# Editing a minibinder against Flavobacteriia RimM

The binder covered a broad surface of RimM, a ribosome maturation factor from Flavobacteriia. Its two helices lay across a patch of nonpolar side chains bordered by charged ones, while its tail ran alongside a tyrosine-rich target strand and paired with it through backbone hydrogen bonds.

Target sequence: MEGYFQLGYLRKKHGYKGEVILHVESDHPARYASLDVLFFEEAGQPIPYFVSSIRTHITSEFILRLEDADDEASVQSLVGKAVFLPEEDLPELDDDQYYYHEIIGFDVKDAAVSETMTLEDVIERPGQPLLVLSHPQRENPIYIPLVDEFVVSMDKKAKCLTLAAPAELYSLGD

Starting binder, 74 residues: MRRRSDEDDFEEYLSELLRALYEMLRRTPRGSPEWRELFRAYLRILEALIEYLQRNGGRRRRRRSSNSYYRIKR

Co-folded model of the target and the binder:
């Protein structure tokens, strides 16, 4: 859903008075303790709901009530849904930090590969994220696990990511 | 997105295994016979994950912007 980022998801109902638990996927969940609106995706469209109350439950979780979805059936239909916010609401990062979506399209260089590659996607996983690279001479994507030891540098101004991954990784899927 | 499917569990399993293998590689002397065996295992699991992703995500998956970020190592 363009222009929005996934904040987390509604994990389960809380009590019997139309409350629901929001699980926040963030290093800084307290930032979202004062939410007044959130979005769901329906057929690719952002659907807003106003938050009438919100309070901390436990680390990374909030108990909230939605203005137009506070009866039992409405709450039940929303449980499990991903929750989105506008990308404008993303906090500004320090100069040494990059959102994965910001680096899509960067040039990717590694001494093991003579041609400059392009970062097409970052696949997020519970373990290590995977970088999906395109190579100008190959049809199949190259997949490189994103581990700190493989990253030499990232230059935001030049839009260039420099890697030093084991050369064997560039031969997988040949 | 729904939490569980058998295919999501398999993908997550391979990803967790890769992470564990990489941690073992980091603690093993480079170039040792043990390191070389671990590295071969790592490559095989990574190749299996790539095949799984290509087969089960053959059409483009809708990308989601997230609040996840990379921090440059100091």
């Amino acid at each position: 859903m363009e222009g929005y980022f996934q904040l987390g998801y509604l994990r389960k109902k809380h009590g019997y008075k139309g409350e629901v638990i929001l699980h926040v996927e963030s290093d800084h969940p307290a930032r979202y303790a004062s939410l007044d609106v959130l979005f769901f995706e329906e057929a690719g469209q952002p659907i807003p709901y106003f938050v009438s109350s919100i309070r901390t439950h436990i680390t990374s979780e909030f108990i909230l009530r939605l203005e137009d979805a506070d009866d039992e059936a409405s709450v039940q239909s929303l449980v499990g849904k991903a929750v989105f916010l506008p990308e404008e609401d993303l906090p500004e990062l320090d100069d040494d930090q990059y959102y994965y979506h910001e680096i899509i399209g960067f040039d990717v260089k590694d001494a093991a590969v003579s041609e400059t590659m392009t970062l097409e996607d970052v696949i997020e996983r519970p373990g290590q994220p995977l970088l999906v690279l395109s190579h100008p001479q190959r049809e199949n994507p190259i997949y490189i696990p994103l581990v700190d030891e493989f990253v030499v540098s990232m230059d935001k101004k030049a839009k260039c990511l420099t890697l030093a991954a084991p050369a064997e990784l560039y031969s997988l899927g040949d | 997105m729904r939490r569980r499917s058998d295919e999501d569990d398999f993908e997550e399993y391979l990803s967790e295994l890769l992470r564990a293998l990489y941690e073992m590689l980091r603690r093993t002397p480079r170039g040792s016979p043990e390191w070389r065996e671990l590295f071969r295992a790592y490559l095989r699991i990574l190749e299996a994950l790539i095949e799984y992703l290509q087969r089960n995500g053959g059409r483009r998956r809708r990308r989601r912007s997230s609040n996840s970020y990379y921090r440059i190592k100091r």

All structures and binding effects here came from computation, with nothing measured. Each trial made one edit to the binder and was compared with the best design so far.

## 1. Tryptophan in place of Tyr22

With tryptophan in place of Tyr22, predicted binding to the target was enhanced. In the binder's first helix, the tyrosine had rested against target Val147, Glu149 and Phe150 and hydrogen-bonded to Glu149. Tryptophan kept the bond and the Val147 and Phe150 contacts, while binder Phe39 and Leu46 reached target Leu169. The broader ring probably covered this nonpolar patch better while still offering a hydrogen-bond donor. The edit was carried forward.

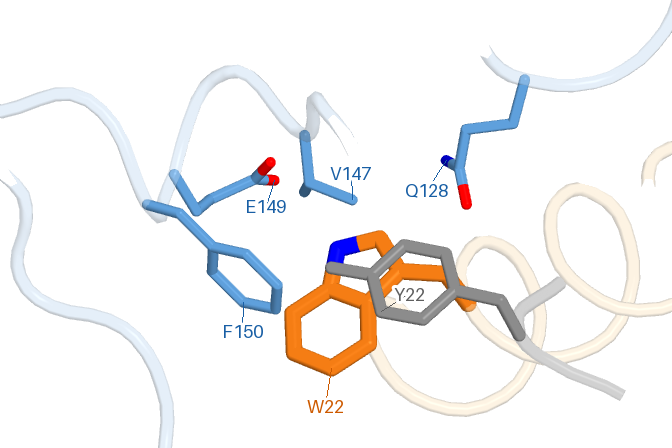
Tryptophan (orange) in place of Tyr22 (gray), with target residues Val147, Glu149 and Phe150 in blue. These views use one predicted model apiece and draw its polar contacts as dashes; the text goes by what most predictions agree on, which may be fewer bonds.

## 2. Phenylalanine in place of Ile72

Predicted binding strength with phenylalanine in place of Ile72 was about level with the best design so far. This tail residue kept its backbone hydrogen bond to target Asp96, but its side chain moved from Asp96, Tyr98 and Met154 to Val151, Val152 and Ser153. One set of contacts apparently substituted for another, and isoleucine stayed.

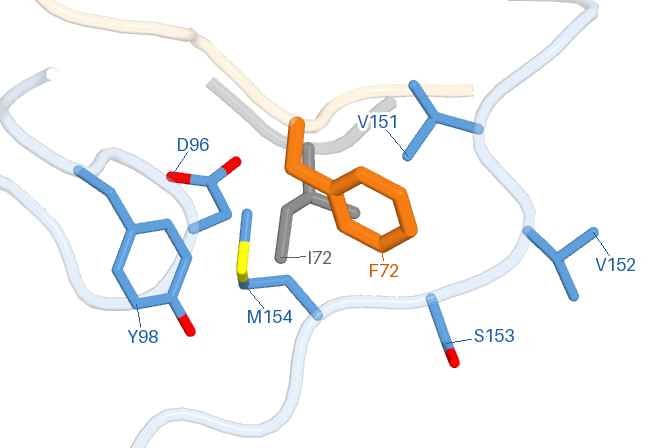
Phenylalanine in place of Ile72, with target Asp96, Tyr98 and Val151 through Met154.

## 3. Tryptophan in place of Tyr69

Tryptophan in place of Tyr69 was predicted to be roughly neutral for binding. Either ring, projecting from the binder's short strand, lay against target Leu93, Gln97 and Tyr99. The larger one found no new partner, and the edit was dropped.

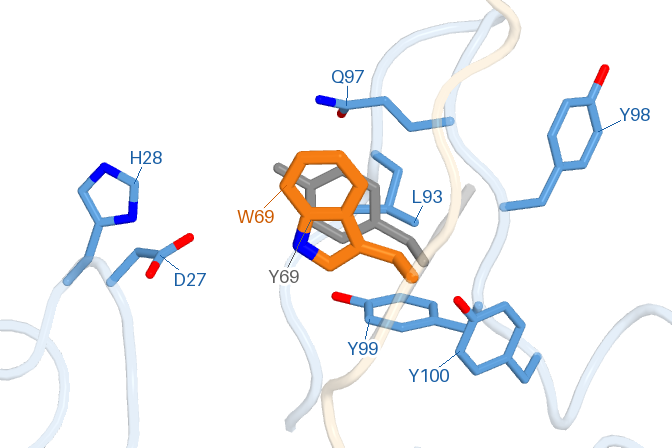
Tryptophan in place of Tyr69, with target Leu93, Gln97 and Tyr99.

## 4. Leucine in place of Phe39

With leucine in place of Phe39, computed affinity went down. From the second helix, phenylalanine had touched target Pro166, Glu168 and Leu169, whereas leucine missed Leu169. Binder Leu43 picked up that contact, but Leu46 lost it and Ile50 left target Leu172. The smaller side chain may have loosened the fit along this helix, so phenylalanine was retained.

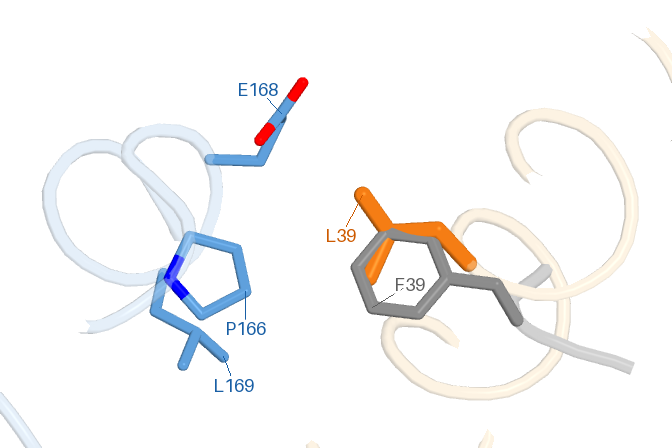
Leucine in place of Phe39, with target Pro166, Glu168 and Leu169.

## 5. Glutamine in place of Arg61

Next to the best design so far, the variant with glutamine in place of Arg61 was predicted to bind about equally well. This loop arginine had sat near target Arg125, and glutamine made no lasting contact. Removing a like charge can help, but a flexible, wet loop may already soften such repulsion. The edit was not kept.

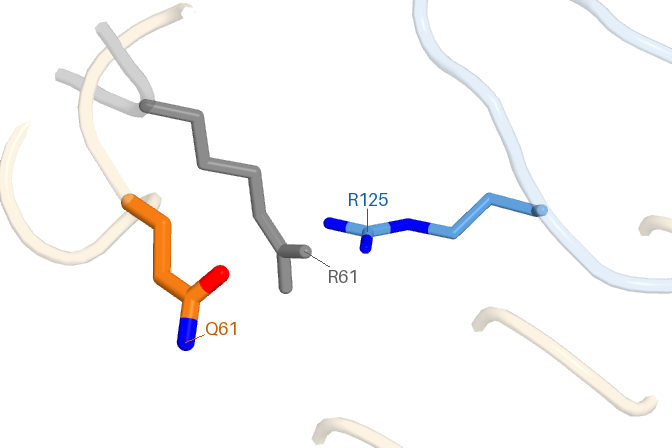
Glutamine in place of Arg61, with target Arg125.

## 6. Glutamine in place of Arg74

The variant with glutamine in place of Arg74 was modelled as a similarly effective binder. Neither side chain, at the very end of the binder, engaged the target consistently, which probably explained the indifference. Arginine remained.

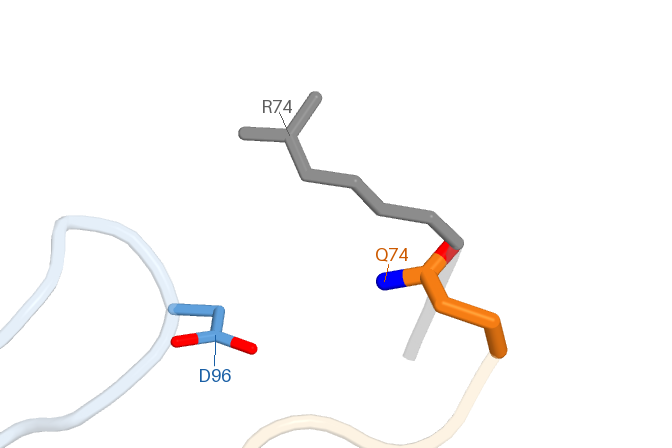
Glutamine in place of Arg74, with target Asp96.

## 7. Glutamate in place of Gln54

With glutamate in place of Gln54, predicted binding appeared unaffected. Late in the second helix, glutamine had only grazed target Asn140, Pro141 and Tyr143. Glutamate settled against Tyr143, but its charge found no salt-bridge partner. The edit was set aside.

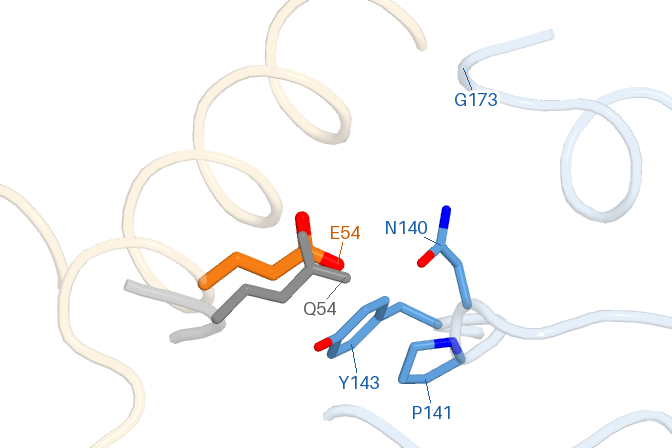
Glutamate in place of Gln54, with target Asn140, Pro141 and Tyr143.

## 8. Histidine in place of Ser65

Computed binding strength with histidine in place of Ser65 matched that of the best design so far. The loop serine had touched target Phe5 and His101 and hydrogen-bonded to Glu87. Histidine kept only Phe5 and a backbone bond to target Gln6, suggesting that the lost contacts contributed little. Serine stayed.

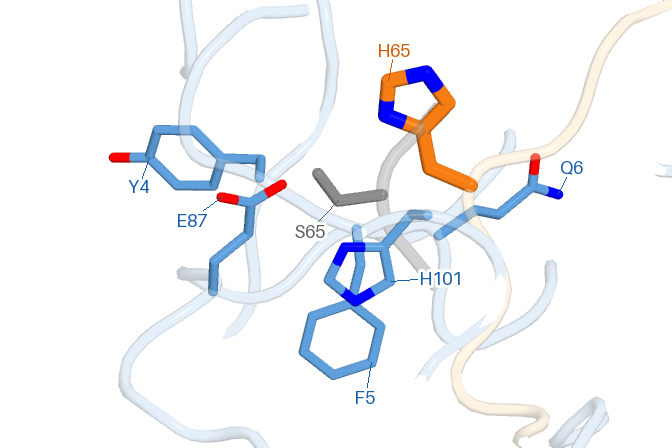
Histidine in place of Ser65, with target Phe5, Gln6, Glu87 and His101.

## 9. Glutamine in place of Leu53

Glutamine in place of Leu53 was predicted to be detrimental to binding. Both side chains reached from the second helix to target Ile123 and Tyr143, so the partners alone did not explain the result. A likely reason was that the polar amide gave up contact with water against a largely nonpolar surface, without a compensating hydrogen bond to the target. Leucine was retained.

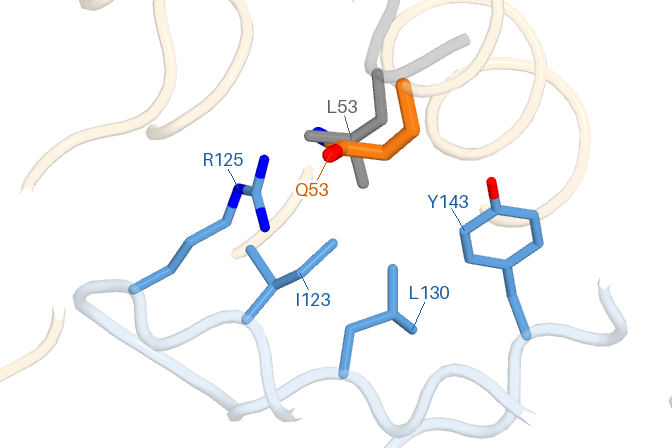
Glutamine in place of Leu53, with target Ile123, Leu130 and Tyr143.

## 10. Leucine in place of Ile72

With leucine in place of Ile72, computed affinity held steady. Leucine preserved the backbone bond to target Asp96 and the contacts with Asp96 and Tyr98, but lost Met154. As with phenylalanine, the exact shape of the nonpolar group seemed to matter little, and the edit was not adopted.

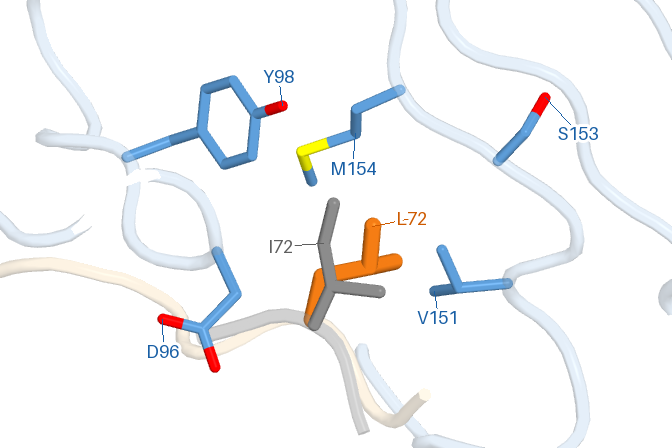
Leucine in place of Ile72, with target Asp96, Tyr98 and Met154.

## 11. Isoleucine in place of Ser65

Next to the best design so far, the variant with isoleucine in place of Ser65 was expected to bind equally well. Isoleucine lay against target Gly3, Phe5, Glu87 and His101, but gave up serine's hydrogen bonds to Gln6 and Glu87. The extra packing may have offset those losses. Serine remained.

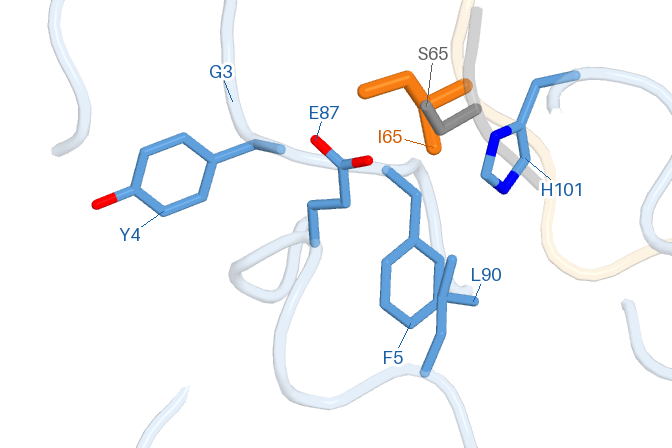
Isoleucine in place of Ser65, with target Gly3, Phe5, Glu87 and His101.

## 12. Tryptophan in place of Tyr42

The variant with tryptophan in place of Tyr42 was modelled as a stronger binder than the best design so far. From the second helix, tyrosine had reached only target Pro145. Tryptophan added Phe150 and Leu169, although binder Phe39 lost Leu169. In the first helix, binder Ser15 also gained hydrogen bonding to the backbone of target Gln128, and Leu18 came to rest against that residue. The larger ring plausibly filled a nonpolar space next to the patch under binder Trp22. This edit was carried forward alongside Trp22.

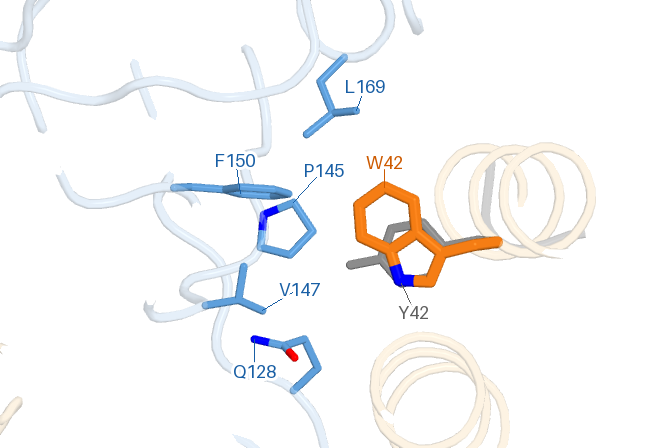
Tryptophan in place of Tyr42, with target Pro145, Phe150 and Leu169.

## 13. Phenylalanine in place of Ile72

With phenylalanine in place of Ile72, now in the design carrying Trp42, predicted binding appeared unchanged. The ring contacted target Tyr98, Val151 and Met154, exchanging isoleucine's packing against Asp96 for Val151 while keeping the backbone bond. This looked like another even trade, and isoleucine stayed.

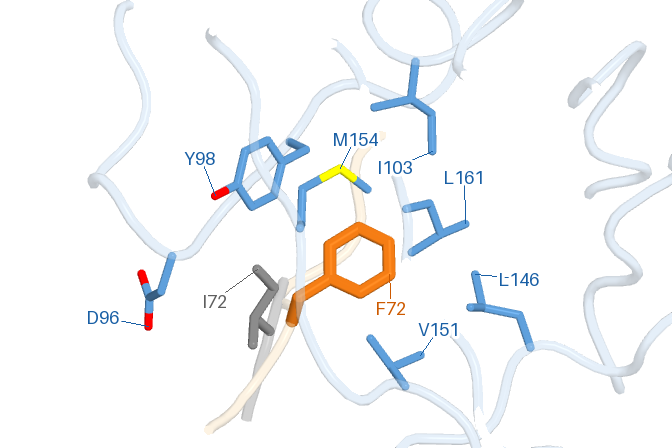
Phenylalanine in place of Ile72, with target Asp96, Tyr98, Val151 and Met154.

## 14. Phenylalanine in place of Leu18

Predicted binding strength with phenylalanine in place of Leu18 was lower than for the best design so far. This first-helix side chain switched from target Gln128 to Pro145. Binder Ser15 traded its bonding to the Gln128 backbone for a bond to target Arg125, and binder Trp22 lost its bond to target Glu149. The bulkier ring probably disturbed how the helix sat, so leucine was retained.

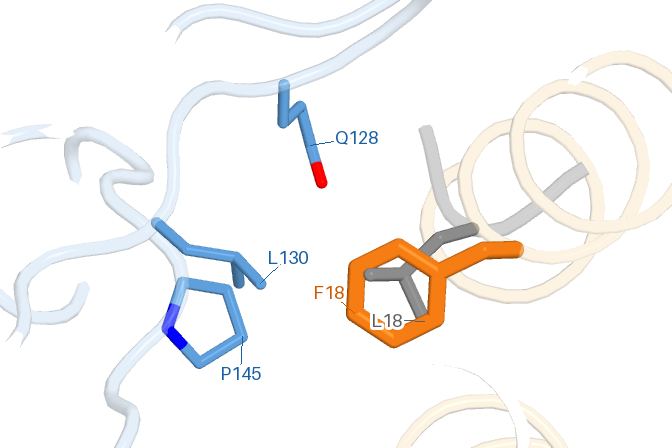
Phenylalanine in place of Leu18, with target Gln128, Leu130 and Pro145.

## 15. Arginine in place of Ser65

Arginine in place of Ser65 was predicted to be neutral for binding. In this design, serine had touched only target Phe5. Arginine added salt bridges to Glu2 and Glu87, packing against Glu87 and His101, and a backbone bond to Gln6. These contacts did not account for the flat result, though exposed salt bridges often yield little because they compete with water. The edit was dropped.

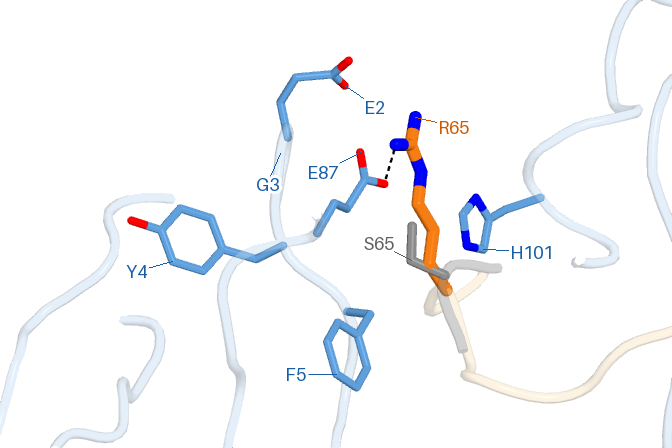
Arginine in place of Ser65, with target Glu2, Phe5, Glu87 and His101.

## 16. Isoleucine in place of Ser65

With isoleucine in place of Ser65, this time alongside Trp42, computed affinity held steady. Isoleucine extended serine's contact with target Phe5 to Gly3, Glu87 and His101. Given the similar results for histidine and arginine, this loop position seemed to contribute little whatever it touched. Serine stayed.

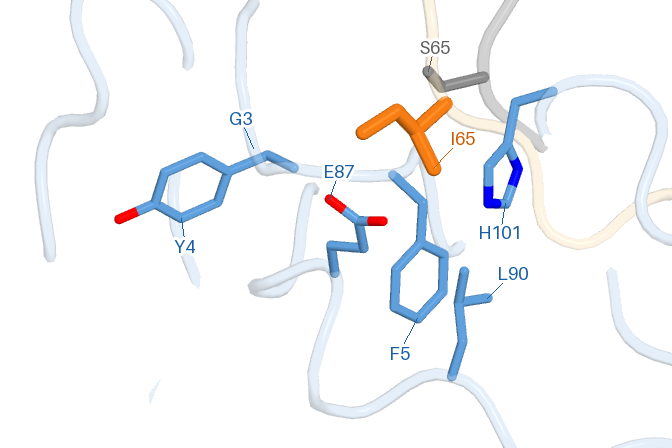
Isoleucine in place of Ser65, with target Gly3, Phe5, Glu87 and His101.

## What this target wants from a binder

The best design overall carried tryptophan in place of both Tyr22 and Tyr42. It was predicted to bind far better than the starting design, with a confidently modelled interface.

Final binder: MRRRSDEDDFEEYLSELLRALWEMLRRTPRGSPEWRELFRAWLRILEALIEYLQRNGGRRRRRRSSNSYYRIKR

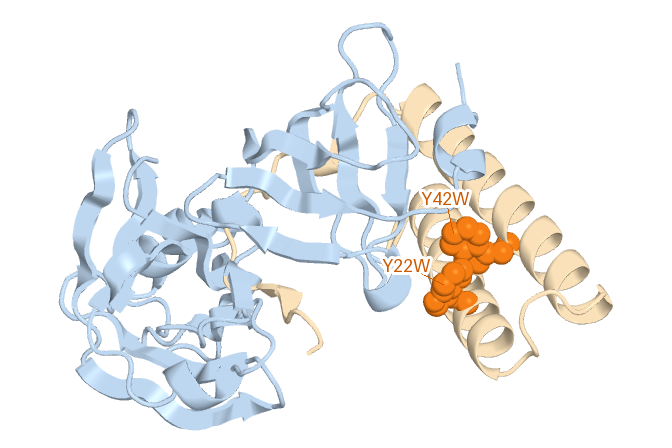
The final complex, with the target in pale blue, the binder in pale orange and the changed side chains, Trp22 and Trp42, as orange spheres.

The predictions favored large aromatic side chains over the target patch formed by Pro145, Val147, Phe150 and Leu169. Tryptophan suited binder position 42, and also position 22, where it hydrogen-bonded to target Glu149. Around that core, they favored phenylalanine at binder position 39, against target Pro166 and Glu168, and leucine at 53, against target Ile123 and Tyr143. At position 18 they preferred leucine, which left the neighboring hydrogen bonds intact.

Other contacts supported the modelled interface but were never tested by an edit. Binder Leu46, Leu49 and Ile50 supplied nonpolar packing, Glu11 and Arg26 formed salt bridges with target Arg125 and Glu149, and Tyr70 hydrogen-bonded to target Asp148. Binder residues 68, 70 and 72 paired through their backbones with target Tyr100, Tyr98 and Asp96.

The predictions argued against shrinking Phe39 to leucine, making Leu53 polar, or crowding position 18 with phenylalanine. The edits tried at binder positions 54, 61, 65, 69, 72 and 74 made little computed difference, even when they added contacts. What the predictions rewarded was fuller coverage of the target's nonpolar patch without unsettling the helices.